# Fitting a nanobody to a bacterial DUF192 domain

The site on this bacterial DUF192 domain-containing protein poses a mixed chemical problem. Phenylalanines and arginines share a helical stretch, beside loops that offer both greasy side chains and polar groups. A binder has to cover the oily surface without leaving charges or hydrogen-bonding groups stranded.

Target sequence: MAKLINERTNQVILEDLRIAETFFSRFRGLMGVKSIPENSGLMITPCNSVHCFFMKFPIDVIFLDKENRVVHIMDSVKPGSISPIVRKAKYVIEANAYILNEKLQIGDKLIFNN

Starting nanobody: QVQLQESGGGLVQAGGSLRLSCAVSGSTSGVGMTGWYRQAPGKQREFVASIFYDGETYYRDSVKGRFTISRDNAKNTVYLQMNSLKPEDTAVYYCNALAMGGGGGYSFYNYWGQGTQVTVSS

Predicted structure:
């Protein structure tokens, strides 16, 4: 369980970040989940695109490079879509819609604290 | 690469049944979801049914109770049993696979078959 912090603002973005690292957990992501707590998120690694098939709620998705910098943001992603491949990204973080966009911008570096 | 080959389409009277098959071949270890979409002339392609690697299934509301998706893992084949067919089910049916690919499994890819025509006459 890790906190996600924006280095630029020193703001805690997410309080509870889980990690999906296995093939099937990365494939499943948040599929079929009815909701998650407001300050929770899922890191999917390695990953440079997402699918939102059979998502039950809208999400924000941020894409990060190997230096933990935000390189792409998809806010309020509708269920049933698949993203383009984000070639610079090494992993993604998914959270409730309308949360990450207000706390992040492209180029921000993220810090992971336990 | 994943290759998908549909079969089983044809002409059927309303109220009839058809079973579609989708043979999945190639680099199949990365496939996590296989399913069916359809496209009627002048319409957008629409979701019909899907089956996940763990056997969980999903259906478009208008086909629930009439269509059943299933999988034979030994044959790498996915089936769509279509019962109580209606003229509005007339479309080209496409098999689809969603896979995580690349050397480290980083990306999601959609793969599509060439389609099989289903025509339901009134």
């Amino acid at each position: 369980m890790a906190k996600l912090i924006n280095e630029r603002t020193n703001q805690v973005i997410l309080e509870d970040l889980r990690i999906a690292e296995t093939f099937f957990s990365r494939f499943r992501g948040l599929m079929g989940v009815k909701s998650i707590p407001e300050n929770s998120g899922l890191m999917i690694t390695p990953c440079n695109s997402v699918h939102c098939f059979f998502m039950k709620f809208p999400i924000d998705v941020i894409f990060l490079d190997k230096e933990n910098r935000v390189v792409h943001i998809m806010d309020s992603v509708k269920p049933g879509s698949i993203s383009p491949i984000v070639r610079k990204a090494k992993y993604v973080i998914e959270a409730n819609a309308y949360i990450l966009n207000e706390k992040l911008q492209i180029g921000d570096k993220l810090i992971f604290n336990n | 690469q994943v290759q998908l080959q549909e079969s089983g389409g044809g002409l059927v009277q309303a109220g009839g049944s058809l079973r579609l098959s989708c043979a999945v071949s190639g680099s199949t270890s990365g496939v996590g979801m296989t399913g069916w979409y359809r496209q009627a002339p002048g319409k957008q392609r629409e979701f019909v049914a899907s089956i996940f690697y763990d056997g969980e299934t999903y259906y478009r509301d208008s086909v629930k109770g009439r269509f059943t998706i299933s999988r034979d893992n030994a044959k790498n084949t996915v089936y769509l049993q279509m019962n109580s067919l209606k003229p509005e089910d007339t479309a080209v049916y496409y098999c689809n696979a969603l896979a995580m690919g690349g050397g480290g499994g980083y990306s999601f890819y959609n793969y599509w078959g060439q389609g099989t025509q289903v025509t339901v006459s009134s």

Nothing here is measured in a lab: structures and outcomes alike are computed. Numbering runs sequentially along each chain rather than following an antibody scheme. Every replacement is made in the incumbent, the best binder so far.

## Round 1: Leu98Phe/Phe108Met

In the binder's CDR3, Leu98 rests on target Phe27, His51 and Phe53. Phe108 contacts target Phe27, Ser49, Val50, His51 and Ile82, and its backbone hydrogen-bonds to Ser49. The modeled pair appears to impair binding. No reliable pose emerges, so the contacts cannot explain the loss.

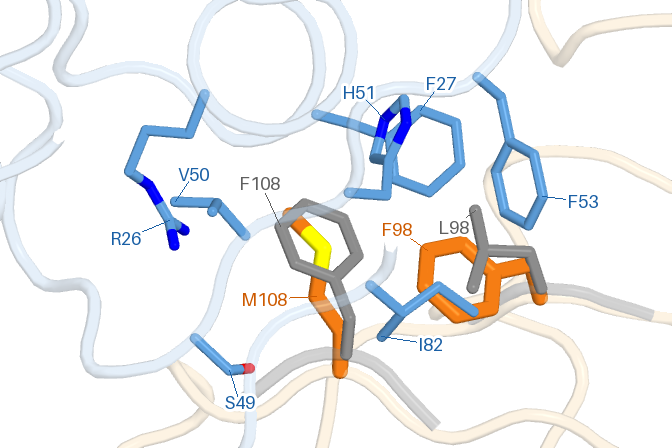
Leu98Phe/Phe108Met near target Phe27, His51 and Phe53, with old side chains gray, new ones orange and target residues blue. Here and below, any dashes link polar atoms that lie close in one sampled model; the text counts only contacts that most of the models share.

## Round 2: Tyr53Val/Asn110Tyr

Tyr53 in CDR2 lies against target Phe24, while Asn110 in CDR3 grazes target Phe53 and Ile82. The pair has essentially no effect on predicted binding and is set aside. Val53 still meets Phe24 and Tyr110 engages Phe53 and Ile82, but binder Phe108 loses Ile82. Gains and losses may cancel.

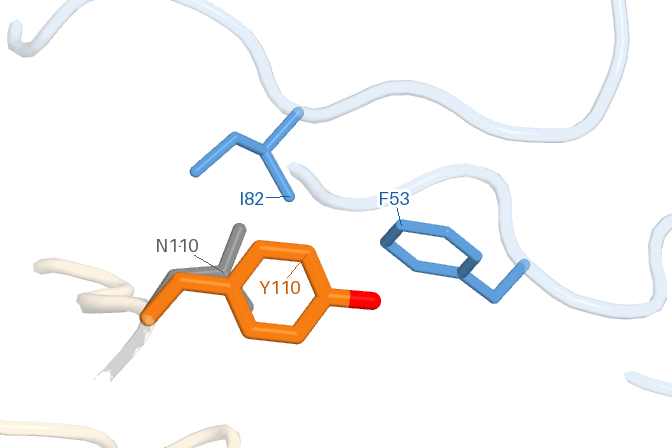
Asn110Tyr beside target Phe53 and Ile82.

## Round 3: Asn110Leu

Asn110, at the fringe of target Phe53 and Ile82, now changes alone. The computed hold is tighter, making this the incumbent. Leu110 settles against Phe53, where a medium-sized hydrocarbon probably suits the ring better than a polar amide does.

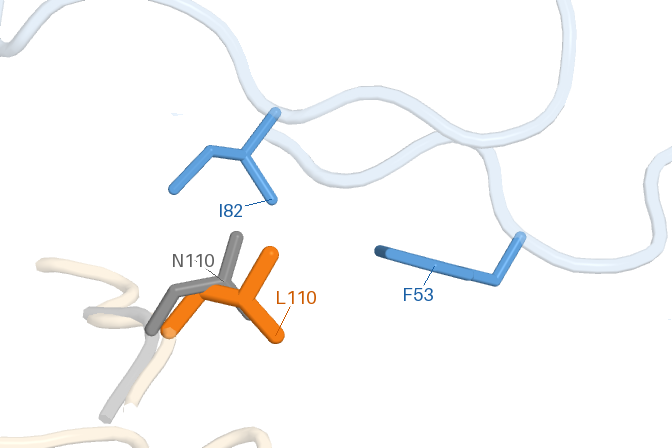
Asn110Leu beside target Phe53 and Ile82.

## Round 4: Gly105Ser

Gly105 in CDR3 hydrogen-bonds through its backbone to target Arg26. Modeling serine here appears to impair binding. Ser105 finds no lasting partner, perhaps because the bond requires a backbone shape that glycine adopts more easily.

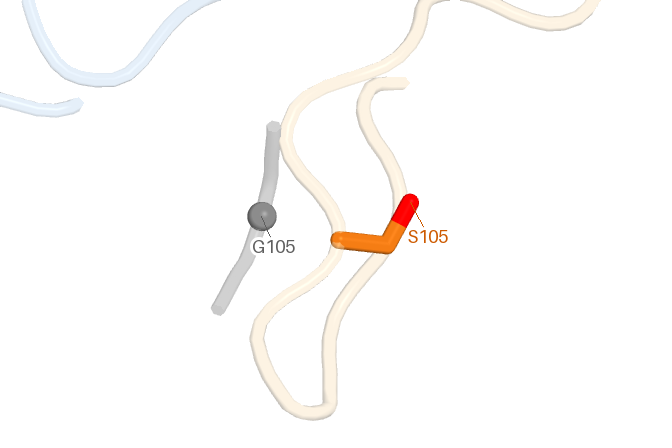
Gly105Ser, with no target residue close enough to draw.

## Round 5: Met100Ala

Met100 in CDR3 spans target Phe23, Arg26 and Phe27. Alanine weakens predicted binding. It keeps both phenylalanines but not Arg26, and binder Gly105 loses that arginine too. New loop contacts with target Phe23 and Asn48 do not compensate, suggesting that methionine's reach matters.

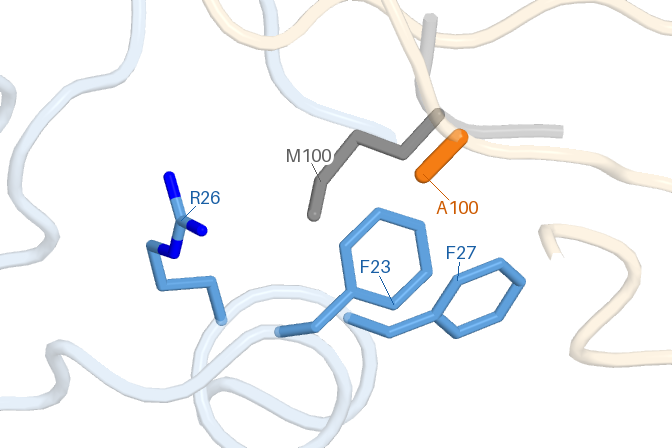
Met100Ala beside target Phe23, Arg26 and Phe27.

## Round 6: Phe52Leu/Tyr109Ala

Phe52 in CDR2 touches target Phe27, Met31 and Phe54, and Tyr109 in CDR3 leans on target Ile85. The expected hold is tighter, and both replacements join the incumbent. Leu52 keeps only Met31, which binder Met33 now also reaches, and Ala109 just brushes target Ile82. Removing bulk may let neighbors settle, though neither replacement can be credited alone.

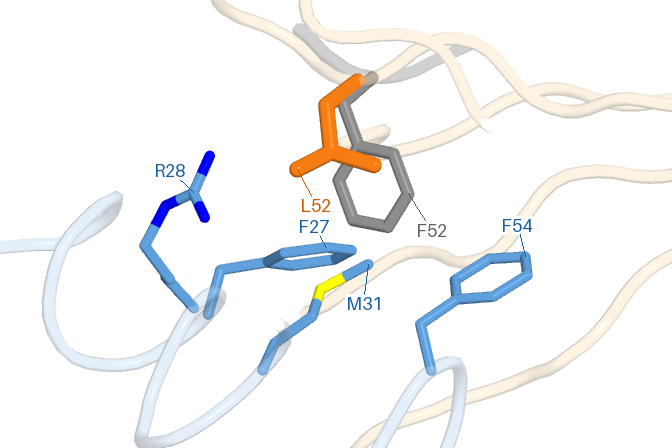
Phe52Leu among target Phe27, Arg28, Met31 and Phe54.

## Round 7: Gly32Asn/Tyr58Val

The binder's Gly32 in CDR1 skims target Phe27, and Tyr58 in CDR2 covers target Phe54. In the model, the pair appears to impair binding severely. Asn32 presses on Phe27 and Val58 retains Phe54, but binder Met100 loses Phe27 and Tyr53 loses a hydrogen bond to target Arg28. Crowding around Phe27 is one possible cause.

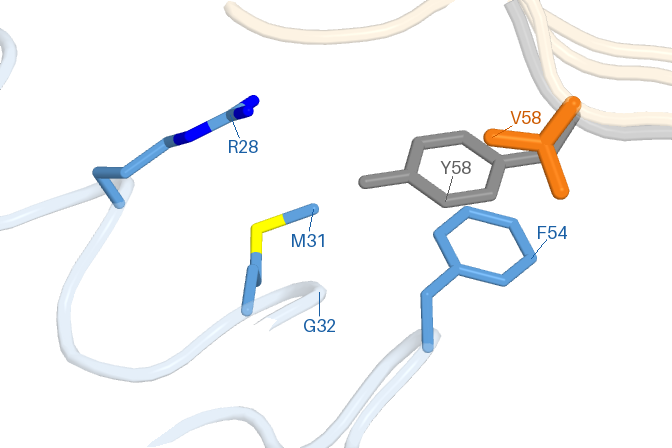
Tyr58Val near target Arg28, Met31 and Phe54.

## Round 8: Gly30Arg/Tyr53Ala

Gly30 in CDR1 hardly reaches target Phe23. Tyr53 by now lies on target Phe24 and Phe27, hydrogen-bonding to Arg28 and the Phe24 backbone. The pair greatly weakens predicted binding. Arg30 adds little contact, and Ala53 only grazes Phe24. Stripping the helix of this cover probably hurts, though the added charge may too.

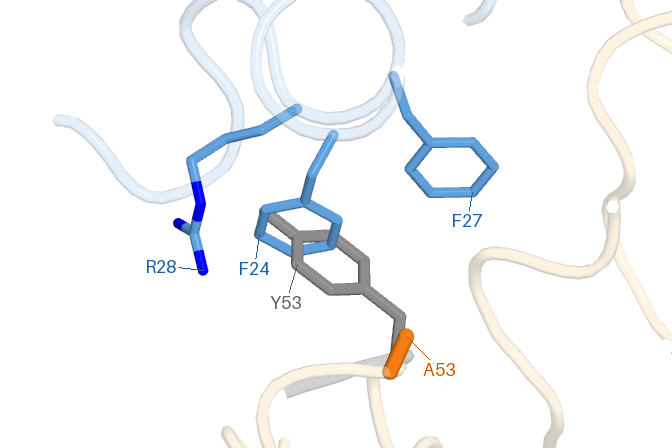
Tyr53Ala beside target Phe24, Phe27 and Arg28.

## Round 9: Ser107Gly/Phe108Asp

In CDR3, Ser107 hydrogen-bonds to target Asn48 and touches Ile85, while Phe108 sits among target Phe27, Ser49, Val50 and His51. The computed hold is far looser. Gly107 merely brushes Ile85, Asp108 has no stable contact, and binder Tyr106 leaves target Pro46 and Cys47. A carboxylate, costly to pull from water, likely fits poorly in the ring's place.

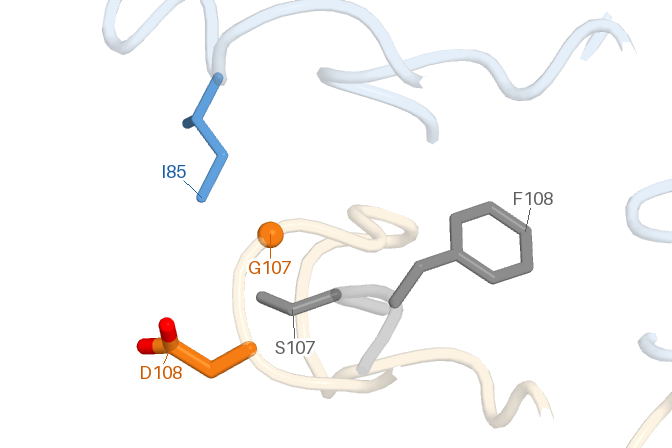
Ser107Gly/Phe108Asp near target Ile85, with the old binder laid onto the new pose.

## Round 10: Leu52Lys/Gly105Arg

Leu52 contacts target Met31, and the Gly105 backbone bonds to target Arg26. Modeled together, the replacements appear to impair binding sharply. Lys52 brings positive charge close to target Arg28, which loses its salt bridges with binder Asp54 and Glu56. Repulsion is a likely cause, but Arg105 also forfeits the Arg26 bond, as serine did.

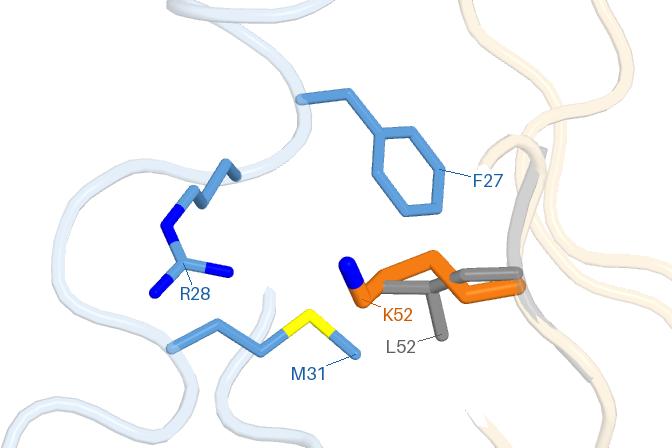
Leu52Lys beside target Phe27, Arg28 and Met31.

## Round 11: Gly30Ile/Phe108Arg

Gly30 sits at the edge of target Phe23, and Phe108 occupies its place between target Phe27 and the Ser49 loop. The pair weakens predicted binding by a wide margin. Ile30 gains target Phe23 and Phe24. Arg108 bonds to the target's Arg26 backbone but gives up Phe27, His51 and the Ser49 hydrogen bond, again suggesting that charge substitutes badly for this ring.

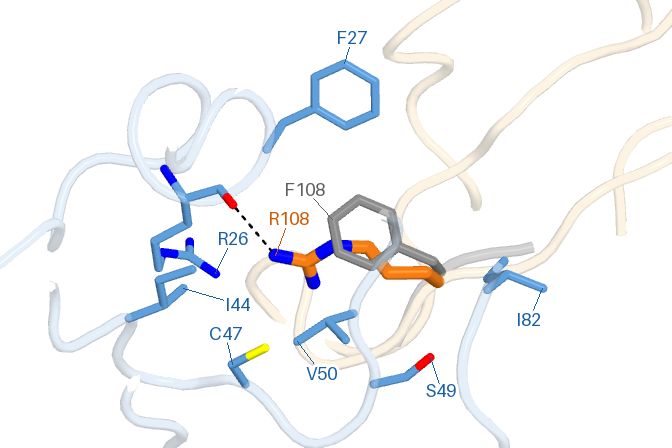
Phe108Arg among target Arg26, Phe27, Ser49 and Val50.

## Round 12: Gly101Asn/Ser107Gly

Gly101 in CDR3 has no regular partner, while Ser107 engages target Asn48 and Ile85. The expected hold is tighter, and both replacements are carried forward. Asn101 makes no consistent contact either, but the backbones of binder Gly103 and Gly107 now hydrogen-bond to Asn48. The pair may reshape the loop to suit that residue. Gly107 also appeared in round 9, which points to Asp108 as that round's liability.

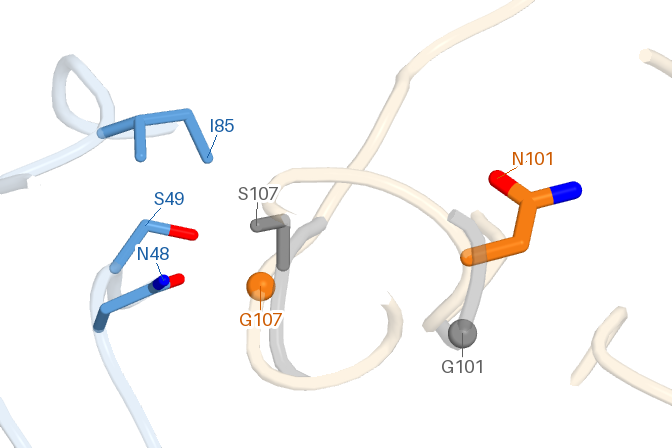
Gly101Asn/Ser107Gly near target Asn48, Ser49 and Ile85.

## Round 13: Leu52Ile/Leu98Pro

Leu52 meets target Met31, and Leu98 bridges target Phe27, His51 and Phe53. The modeled pair appears to impair binding greatly. Ile52 preserves its contact, but Pro98 keeps only Phe53, and binder Met100 loses Phe27. Proline, short and lacking a backbone NH, may distort the base of CDR3.

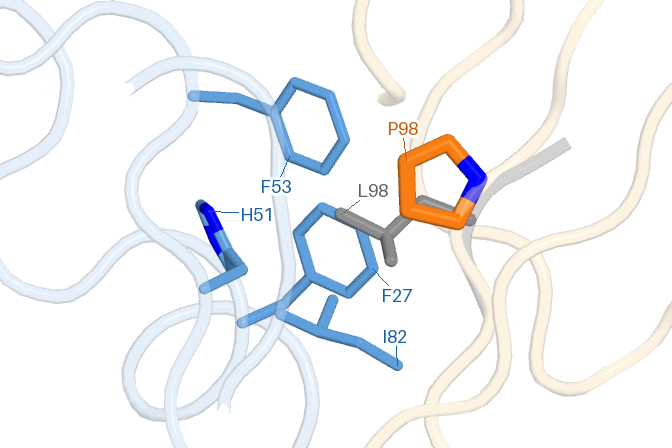
Leu98Pro near target Phe27, His51 and Phe53.

## Round 14: Ser50Thr/Phe108Leu

Ser50 in CDR2 touches target Phe54, and Phe108 holds its usual partners, including target Phe27, His51 and Ile82. The pair weakens predicted binding. Both new residues keep the old contacts, yet binder Tyr106 and Gly107 lose their backbone bonds to target Asn48. Leucine may support the loop less well than a flat ring, though threonine could contribute.

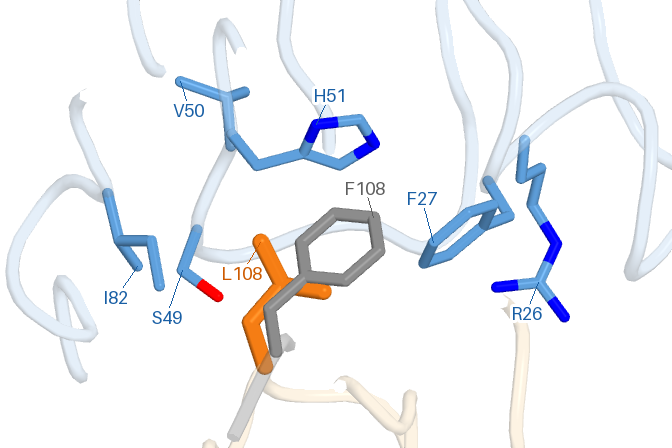
Phe108Leu among target Phe27, Val50, His51 and Ile82.

## Round 15: Tyr58Gly/Tyr106Arg

Tyr58 now covers target Met31 and Phe54. Tyr106 in CDR3 lies along target Pro46 and Cys47, bonding backbone to backbone with Asn48. The computed hold is looser. Arg106 preserves those interactions, whereas Gly58 drops away and binder Met33 loses Met31. Uncovering that greasy patch seems the likelier cost.

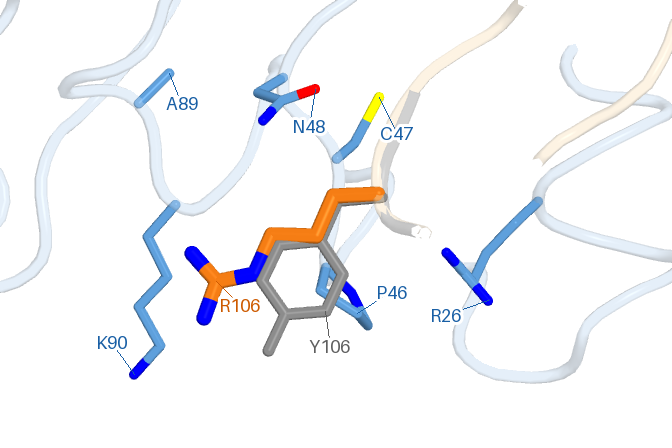
Tyr106Arg beside target Pro46, Cys47 and Asn48.

## Round 16: Tyr53Phe/Leu110Ile

Tyr53 packs and hydrogen-bonds along the target helix at Phe24, Phe27 and Arg28, while Leu110 rests on target Phe53. The modeled pair appears to leave binding about unchanged, so the incumbent stays. Phe53 of the binder loses the hydrogen bonds but lies against all three helix residues, and Ile110 adds target Ile82. The hydroxyl may be dispensable, or new packing may offset its loss.

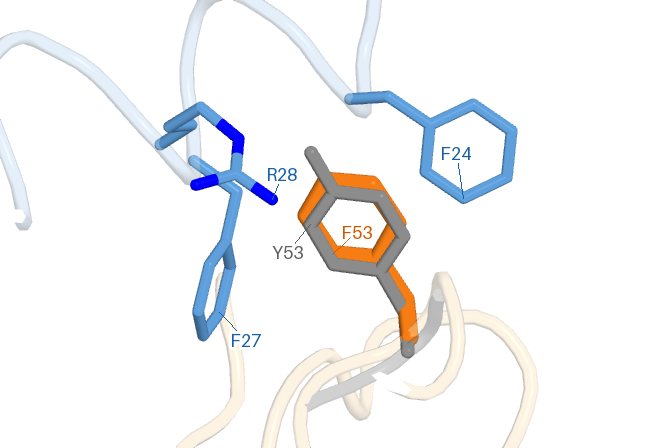
Tyr53Phe beside target Phe24, Phe27 and Arg28.

## Round 17: Gly102Asp/Gly107Lys

In CDR3, Gly102 skims target Ile85 and the Gly107 backbone bonds to target Asn48. The pair drastically weakens predicted binding. Asp102 gains a salt bridge with target Arg26 and Lys107 reaches Ile85, but the backbone bonds from binder positions 103 and 107 to Asn48, and from Phe108 to target Ser49, disappear. The salt bridge apparently cannot pay for the disturbed loop.

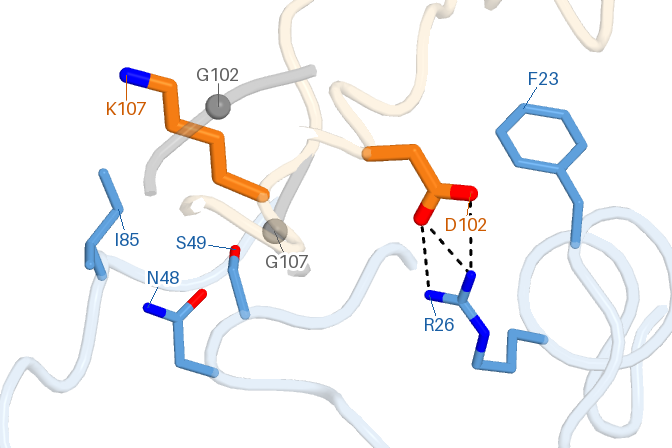
Gly102Asp/Gly107Lys near target Arg26, Asn48, Ser49 and Ile85.

## Round 18: Tyr58Thr/Tyr106Gln

Tyr58 spans target Met31 and Phe54, and Tyr106 follows target Pro46, Cys47 and Asn48. The expected hold is looser. Gln106 retains its position's contacts, while Thr58 keeps Phe54 but misses Met31. As in round 15, shortening residue 58 may be responsible, although both rounds also remove the ring at 106.

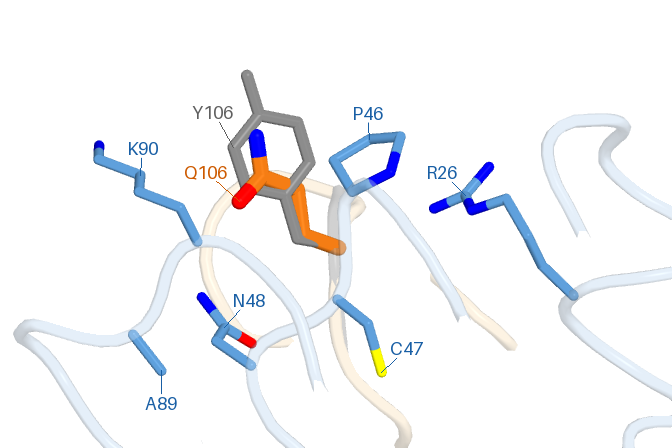
Tyr106Gln beside target Pro46, Cys47 and Asn48.

## What this target wants

The best design is the incumbent from round 12, carrying Phe52Leu/Gly101Asn/Ser107Gly/Tyr109Ala/Asn110Leu. It is predicted to bind far better than the starting nanobody, with a confidently modeled interface.

Final nanobody: QVQLQESGGGLVQAGGSLRLSCAVSGSTSGVGMTGWYRQAPGKQREFVASILYDGETYYRDSVKGRFTISRDNAKNTVYLQMNSLKPEDTAVYYCNALAMNGGGGYGFALYWGQGTQVTVSS

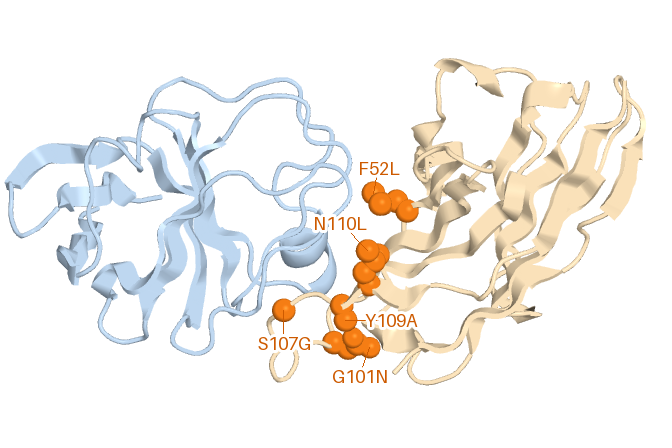
The whole final complex, with the target pale blue, the binder pale orange and side chains that differ from the start as orange spheres.

The predictions favor close hydrophobic cover of the target's Phe27, His51 and Phe53 by binder Leu98 and Phe108, with long Met100 reaching the helix and Leu110 at the edge. Binder Met33, Phe47, Ser50, Leu52 and Tyr58 cover the target's Met31 and Phe54 patch. An aromatic ring at binder position 53 suits target Phe24, and acidic Asp54 and Glu56 complement target Arg28. Along target Asn48 and Ser49, backbone hydrogen bonding is favored, with binder glycines at 103 and 107, Tyr106 alongside and Gly105 retained.

The predictions disfavor shortening Met100 or giving Gly105 a side chain. Paired replacements, where blame is less certain, also argue against charge at binder position 108, positive charge near target Arg28, proline at 98, small residues at 58 and bulk at 107. More contact is not automatically better: the favored design gives up the rings at 52 and 109.